Target, a bacterial DUF4375 domain-containing protein (the sequence may be one domain of it): MGFMRDIEILWDDLLEAFENPETALAYFLDRETGDIFAVPSDFDDDDFWREMEESEDRFLRIPGFDYDQERLLLHEFIRGLDNASLKGMLLRSFEGKKPYGRLDEILSFYPEEFDRYMAMKEELISDRARRWLEENDLFGAEEEDF
Starting binder, a 91-residue minibinder: QVTIDKFRRAFQRFADDLDAETAEELWEMLRELAAEAKALREADYENRLELRIEIFKILHKAYKEFRRKNGGLFSDEFWKLFTEILKALLQ

The predicted pose of the binder on its target:
Amino acid sequence: MGFMRDIEILWDDLLEAFENPETALAYFLDRETGDIFAVPSDFDDDDFWREMEESEDRFLRIPGFDYDQERLLLHEFIRGLDNASLKGMLLRSFEGKKPYGRLDEILSFYPEEFDRYMAMKEELISDRARRWLEENDLFGAEEEDF
Amino acid sequence: QVTIDKFRRAFQRFADDLDAETAEELWEMLRELAAEAKALREADYENRLELRIEIFKILHKAYKEFRRKNGGLFSDEFWKLFTEILKALLQ
Repeated sequence: MGFMRDIEILWDDLLEAFENPETALAYFLDRETGDIFAVPSDFDDDDFWREMEESEDRFLRIPGFDYDQERLLLHEFIRGLDNASLKGMLLRSFEGKKPYGRLDEILSFYPEEFDRYMAMKEELISDRARRWLEENDLFGAEEEDF
Repeated sequence: QVTIDKFRRAFQRFADDLDAETAEELWEMLRELAAEAKALREADYENRLELRIEIFKILHKAYKEFRRKNGGLFSDEFWKLFTEILKALLQ
């Protein structure tokens, strides 16, 4: 019955976990202590992974910023663009495809739009982290008490 | 002894591309991590999962501090190096 409501979760660690592109690392929260840790996704220990699954009520898997999240952000970003040339270029380049780093290449020539994209990404990640804490009854994060 | 030599060899491959001060700081951090992991392995533990998790917590903290100081010089090589050290310590 113990909700760990007075555990301390460091906000920067939580944001790092939600920024994880899900290509190499799996992030977890230890619900009893508030500690966050990462495990290589290819860690070669089948007993470890089985035991983690058996303990998922204590060691919560933190969802990262995977392909689906990046695609949703990009779609929202493009919809809000005022620069018609950039908007058209991005729509043609990324329709139905993963962004393979070309987004950074293209946006490097549009620094104000790049800043806006990064700000949108930060807000999305922060909102996801706050919602995840609420969904798991983890309201003890220090950054949310501002 | 053999574990220490393997650890030093793995570190040496990174150290060749680092300045001496950065290499010394990284070596000191890795030695401290290895000592902490060894102490945890030698503790009277009944829960093997908790041992592994405590080691991953120590690793994550060290990685975060190193990245903050050095701008993320090597993420993949750091994880590979530390994974090899961790396997040796948990055997």

The site on the target mixes grease with acid. Its hydrophobic part includes L25, F37, V39, P40, F43, F48, M52 and F59, while D13, E16, D30, D35, D42, D45 and E51 supply negative charge in and around it. R58 is a lone positive charge near the middle. The starting binder met this surface mostly with its third helix. There L49, I53 and F56 lay against the target's aromatic residues, K57 formed salt bridges with D30 and D35, K64 paired with D13, R52 with D45, and R67 with E16. The fourth helix added W79, against the target's L25 and A38, and L86, against F43. All the structures, and all the effects on binding described here, were computed by a prediction model; none was measured in a laboratory. Each mutant below was compared with the baseline, the best design up to that point.

The first mutant carried L49→R/K64→L/W79→Q, and its predicted affinity fell. Binder L49 had rested on the target's F48, E51, M52 and F59; R49 kept only E51. L64 still touched D13 and gained E16, but the salt bridge to D13 was gone, and Q79 kept L25 while losing A38. A likely reason is that polar or charged groups replaced grease at two positions, while a useful charge was lost at the third. The baseline stayed as it was.

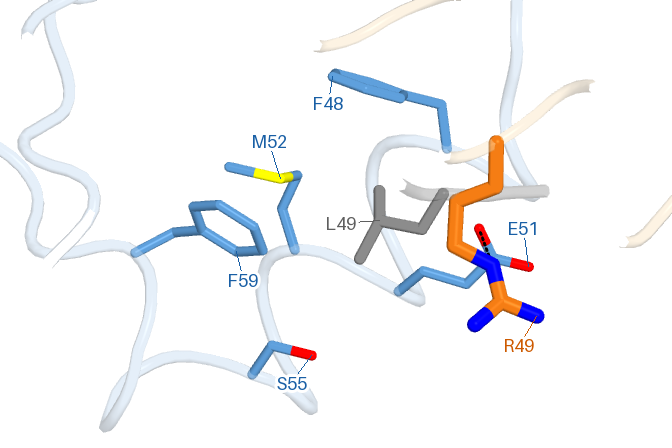
Close-up of the binder mutation L49→R near target residues F48, E51, M52, S55 and F59, with the old side chain in gray, the new one in orange and the target in blue. Only one of the repeated predictions is pictured each time, with dashes for its possible hydrogen bonds; the description keeps to bonds found in a majority of the models.

R48→S/Y63→W, both on helix 3, was predicted to be harmless, with no real change from the baseline. R48 had no steady contact with the target, and neither did S48. Y63 had only brushed the target's E16, and W63 lost even that. Little was at stake at either position, which probably explains the result. The baseline was kept.

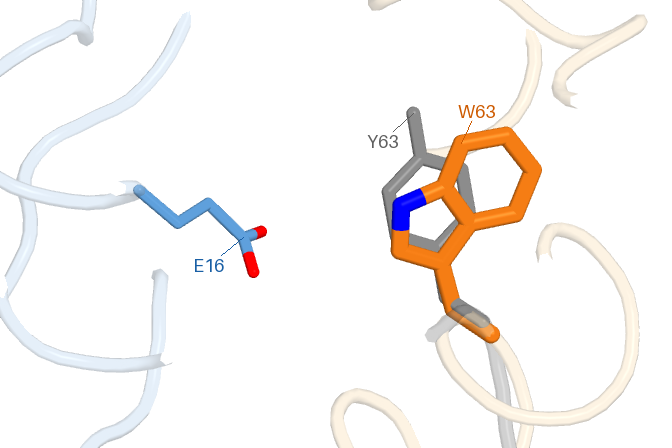
Close-up of the binder mutation Y63→W near target residue E16.

The next mutant, R48→H/L49→N/K57→V, was expected to be a weaker binder than the baseline. H48, like R48, touched nothing. N49 held on to the target's F48 and E51 but lost M52 and F59. V57 still lay against D35 and F37, yet K57's salt bridges with D30 and D35 disappeared. The drop plausibly reflects lost hydrophobic contact at 49, lost charge pairing at 57, or both; the mutant cannot separate them. It was not carried forward.

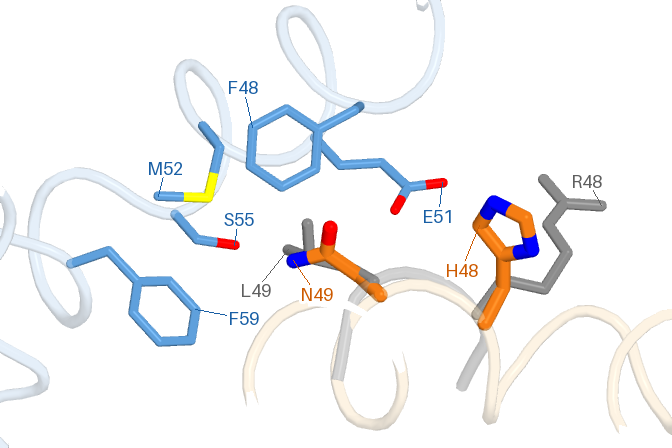
Close-up of the binder mutations L49→N and R48→H near target residues F48, E51, M52, S55 and F59.

With E50→D/R52→Q, predicted affinity neither rose nor fell. The shorter D50 no longer reached the target's R58, with which E50 had formed a salt bridge. Q52 replaced a salt bridge to D45 with a hydrogen bond and stayed against F48. The neutral glutamine could still satisfy D45 in part, which may be why so little changed. The baseline remained in place.

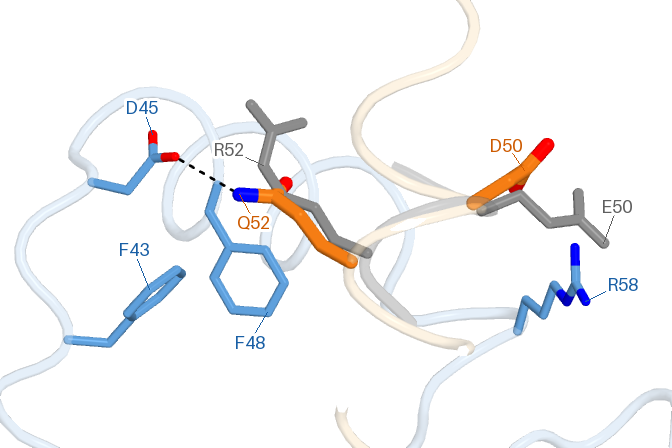
Close-up of the binder mutations R52→Q and E50→D near target residues F43, D45, F48 and R58.

Y63→L/R67→T was likewise about as likely to bind as the baseline, by the model. L63 made no steady contact, and T67 gave up R67's salt bridge with the target's E16. In the new model, however, the binder's K64 formed a salt bridge with that same E16. One positive charge standing in for another is a reasonable explanation, and the baseline did not change.

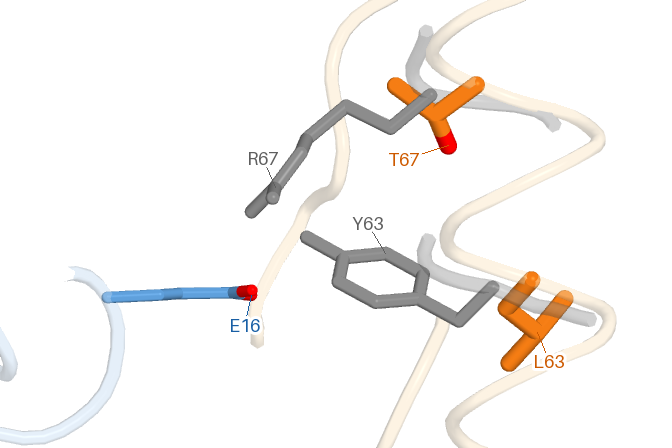
Close-up of the binder mutations R67→T and Y63→L near target residue E16.

L49→F/K87→L was predicted to be helpful, and it became the new baseline. F49 covered the same four target residues as L49 had: F48, E51, M52 and F59. On helix 4, K87 had touched nothing, whereas L87 lay against the target's F43. W79 lost its contacts with L25 and A38, so not every change was a gain. Larger or greasier side chains facing aromatic residues suit this surface, but the two mutations came together and cannot be credited separately.

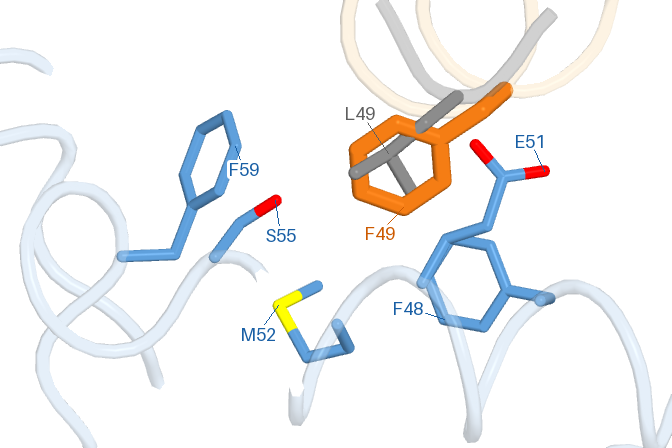
Close-up of the binder mutation L49→F near target residues F48, E51, M52, S55 and F59.

Next came F56→M/I85→F, which the model ranked level with the new baseline. M56 kept the target's F37, V39, F43 and F48 and lost only P40. Position 85 had no steady contact before or after. Methionine is also hydrophobic and flexible, so it could plausibly fill much of phenylalanine's place. Neither mutation was kept.

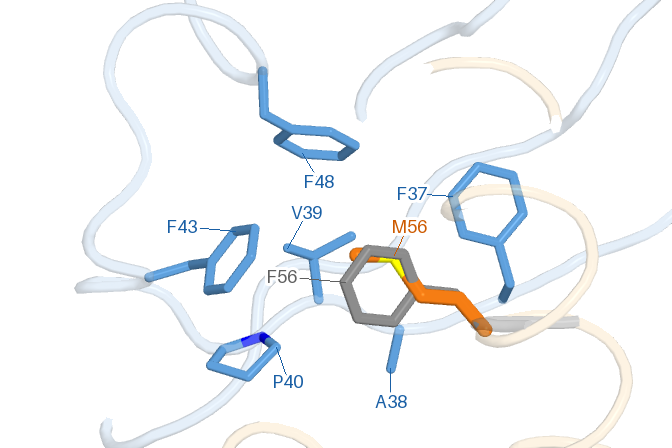
Close-up of the binder mutation F56→M near target residues F37, A38, V39, P40, F43 and F48.

F49→L/T83→R was less likely to bind than the baseline, by the model. L49 kept the target's F48, E51 and M52 but lost F59, while R83 lost T83's contact with P40. Nearby, K80 also came away from P40. A smaller side chain at 49 and a long, charged one at 83 both look ill-suited to these hydrophobic neighbors, though their shares in the drop are unknown. The baseline stood.

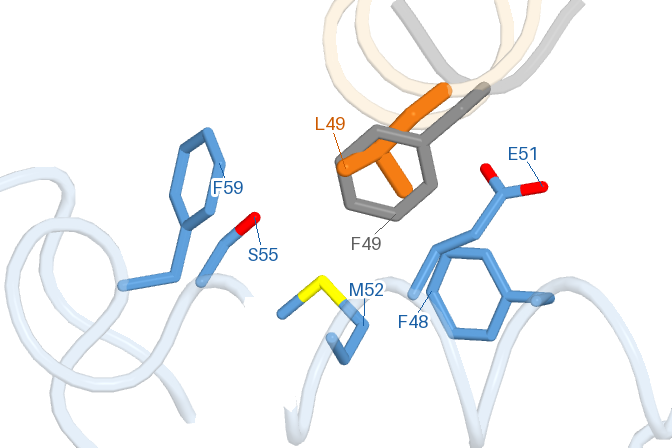
Close-up of the binder mutation F49→L near target residues F48, E51, M52, S55 and F59.

In I53→L/F56→S/L87→N, three hydrophobic positions changed at once, and predicted affinity fell sharply. L53 kept the target's F37 and F59 but lost F48. S56 only grazed F37, A38 and V39, where F56 had lain firmly against five residues, and N87 merely brushed F43. The likeliest cause is the loss of greasy surface at 56 and 87, since leucine at 53 was a much milder change. The mutant was dropped.

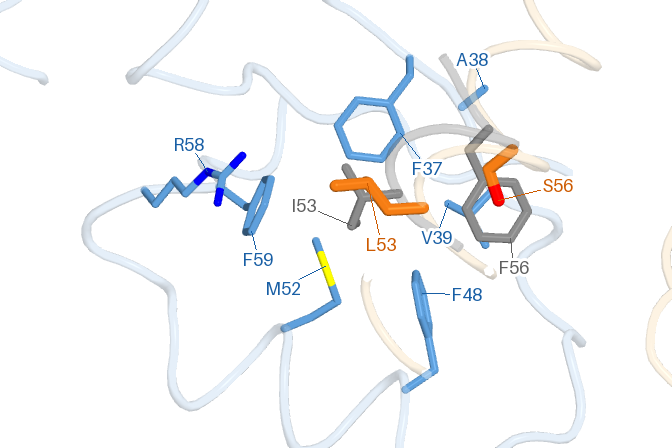
Close-up of the binder mutations F56→S and I53→L near target residues F37, A38, V39, F48, M52, R58 and F59.

F7→I/F56→M/Y63→K was expected to be a stronger binder, and it replaced the baseline. Residue 7, on helix 1, touched nothing either way. M56 kept F37, V39 and F48 of the target but not P40 or F43. K63 gained a hydrogen bond to the target's Y27, and nearby H60 bonded to D13 and K61 paired with D35. F56→M had been neutral in other company, so the added positive charge at 63, close to several acids, is the more plausible source of the gain, though not a proven one.

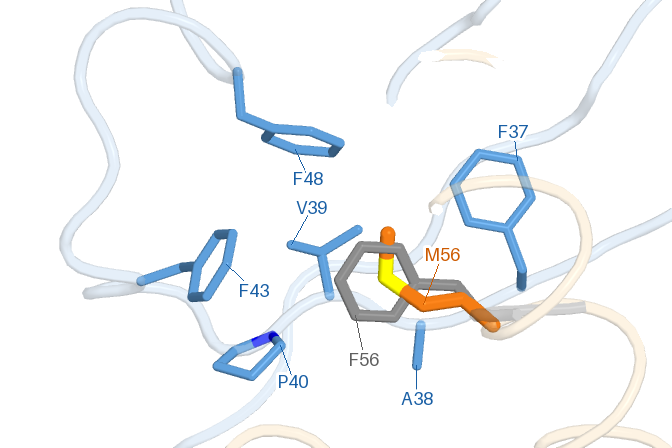
Close-up of the binder mutation F56→M near target residues F37, A38, V39, P40, F43 and F48.

On helix 4, E77→L/T83→V was predicted to be strongly harmful. At the mutated positions themselves little happened: V83 still lay against the target's P40, and L77 brushed A24 much as E77 had. Farther away, H60 lost D13 and K61 lost its salt bridge with D35. Those losses fit a weaker interface, but the contacts do not show why these two mutations should cause them. The baseline was retained.

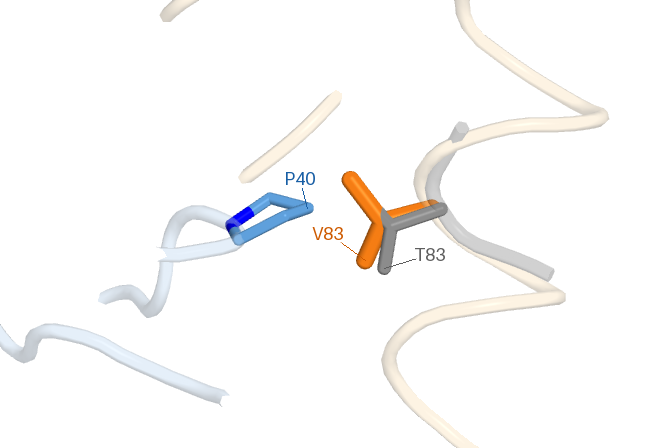
Close-up of the binder mutation T83→V near target residue P40.

The mutant R52→H/D76→S/E77→L also came out as a weaker binder in the model's ranking. H52 lay against the target's F43 and F48 but lost the salt bridge to D45. S76 let go of L25, and L77 touched nothing. K61 and K64 also lost salt bridges, to D35 and E16. Weaker charge pairing with an acidic surface is a fair reading, with no single mutation identified as the cause. Nothing was carried forward.

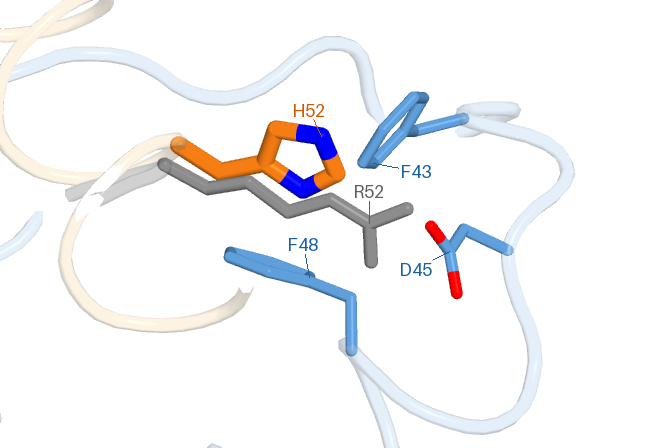
Close-up of the binder mutation R52→H near target residues F43, D45 and F48.

For K61→R/K63→Q, predicted affinity fell. R61 kept its positive charge yet lost the salt bridge that K61 had formed with the target's D35. Q63 only brushed Y27, to which K63 had been hydrogen-bonded. H60 also swapped its bond to D13 for one to the backbone of I36. The neutral Q63 removed a positive charge near acids, which may have contributed, but charge alone cannot explain the loss at 61. The baseline was unchanged.

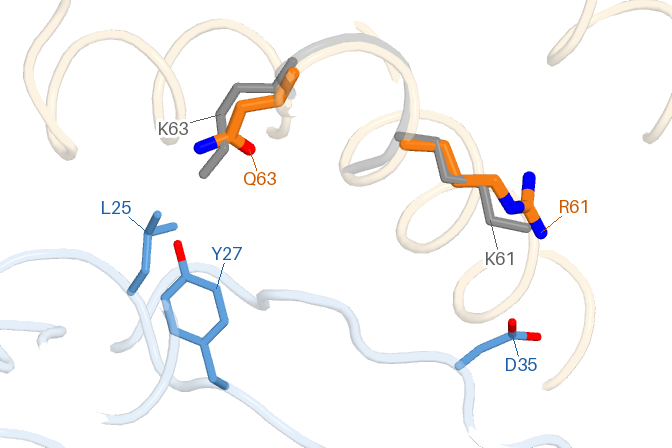
Close-up of the binder mutations K63→Q and K61→R near target residues L25, Y27 and D35.

K63→P/K80→Q was much less likely to bind, by the model. P63 had no steady contact with the target. Q80 only brushed D42, where K80 had formed a salt bridge while also lying against A24 and P40. Proline tends to disrupt a helix, and glutamine cannot replace lysine's charge, so either mutation could account for much of the large drop. The baseline held.

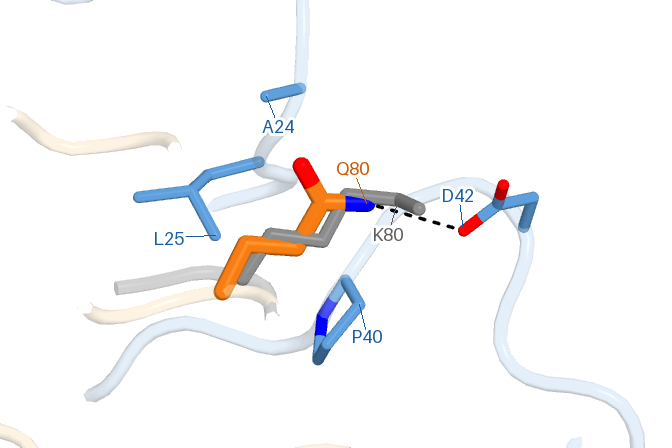
Close-up of the binder mutation K80→Q near target residues A24, L25, P40 and D42.

E46→D/M56→L/E77→Q was predicted to be helpful and became the baseline. D46, in a loop, touched nothing, just like E46. L56 kept the target's F37 but lost V39 and F48, and Q77 still brushed A24. R52 moved off F48, and K64 lost its salt bridge with E16. The count of contacts, if anything, went down, so they do not explain the gain, and none of the three mutations can be singled out.

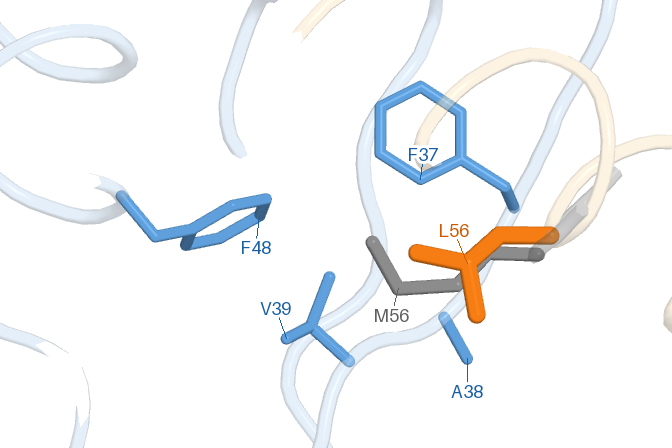
Close-up of the binder mutation M56→L near target residues F37, A38, V39 and F48.

R52→K/K64→R/K80→E brought a large fall in predicted affinity. K52 kept the salt bridge to the target's D45, and R64 kept its own to D13 while also reaching L10. E80 still lay against A24 and P40, but its negative charge now sat near D42, also negative. That repulsion is the likeliest cause, since the other two positions kept their charge pairing. The mutant was rejected.

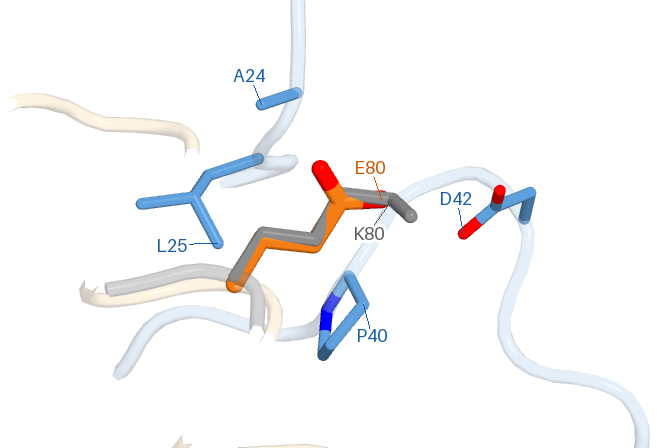
Close-up of the binder mutation K80→E near target residues A24, L25, P40 and D42.

H60→A/T83→I left the predicted affinity about where it was. A60 lost H60's hydrogen bond to the target's D13 and its contact with F37, and only brushed I36. I83 kept its place against P40. K63 exchanged its bond with Y27 for a salt bridge with E16, which may have offset part of the loss at 60. The baseline was not replaced.

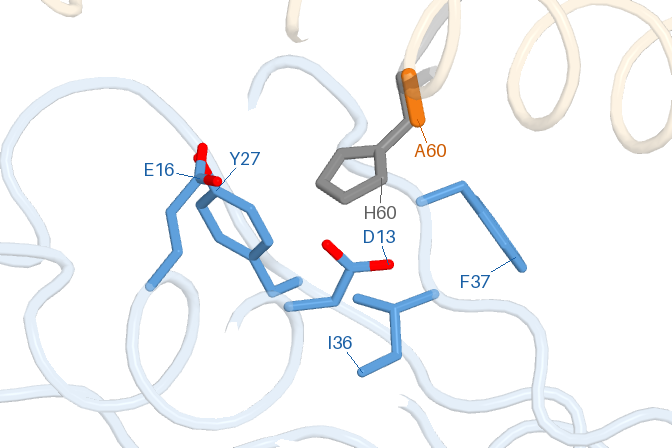
Close-up of the binder mutation H60→A near target residues D13, E16, Y27, I36 and F37.

The best design overall was therefore the E46→D/M56→L/E77→Q mutant, which also carried the earlier F7→I, L49→F, Y63→K and K87→L. The model confidently placed it on the target and ranked it far above the starting binder.

Best binder: QVTIDKIRRAFQRFADDLDAETAEELWEMLRELAAEAKALREADYDNRFELRIEILKILHKAKKEFRRKNGGLFSDQFWKLFTEILLALLQ

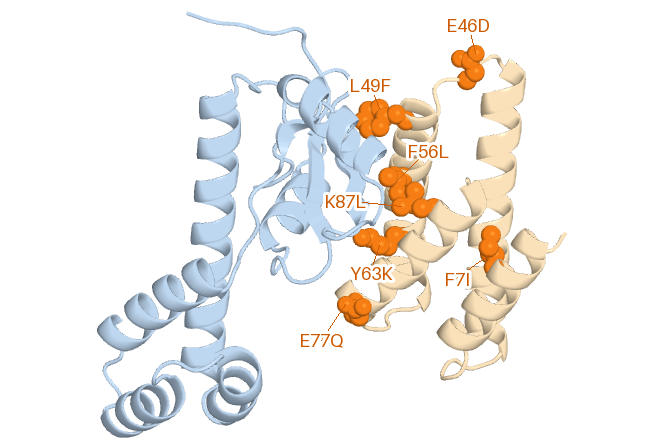
The whole complex of the best design, with the target in pale blue, the binder in pale orange and the side chains that differ from the start shown as orange spheres.

What this target wants, as far as the predictions show, is a greasy center flanked by positive charge. The predictions favor a large hydrophobic side chain at 49, with phenylalanine ahead of leucine; arginine and asparagine appeared only in weaker mutants. Leucine at 87 faces the target's F43 well. Position 56 accepts phenylalanine, methionine or leucine, but serine there was part of a steep loss. Isoleucine at 53 belongs to the same patch and is best left alone.

Around that center, lysine is the favored residue. At 80 it pairs with the target's D42, and both glutamine and glutamate there came with large drops. Lysine at 57 answers D30 and D35, and at 61 it answers D35 in a way arginine did not. At 63 it arrived with a gain, while glutamine and proline in its place accompanied losses. At 64 it pairs with D13, and leucine there went with a weaker prediction. Position 83 should stay small or hydrophobic against P40, although valine there was in one poor mutant; arginine is better avoided. Position 77 tolerated glutamine, but leucine was present in two weaker mutants.

Some contacts seem to matter less than they look. Losing the salt bridges of E50 and R67, or the hydrogen bond of H60, cost nothing in the mutants tried. Position 52 gave mixed results: glutamine was tolerated, while histidine and lysine appeared only in weaker mutants. Most of these mutations were tested in company, so the lessons for single positions are leads to test, not settled rules. The safest things to avoid are negative charge near the target's acids, polar side chains against its aromatic residues, and proline within the binding helix.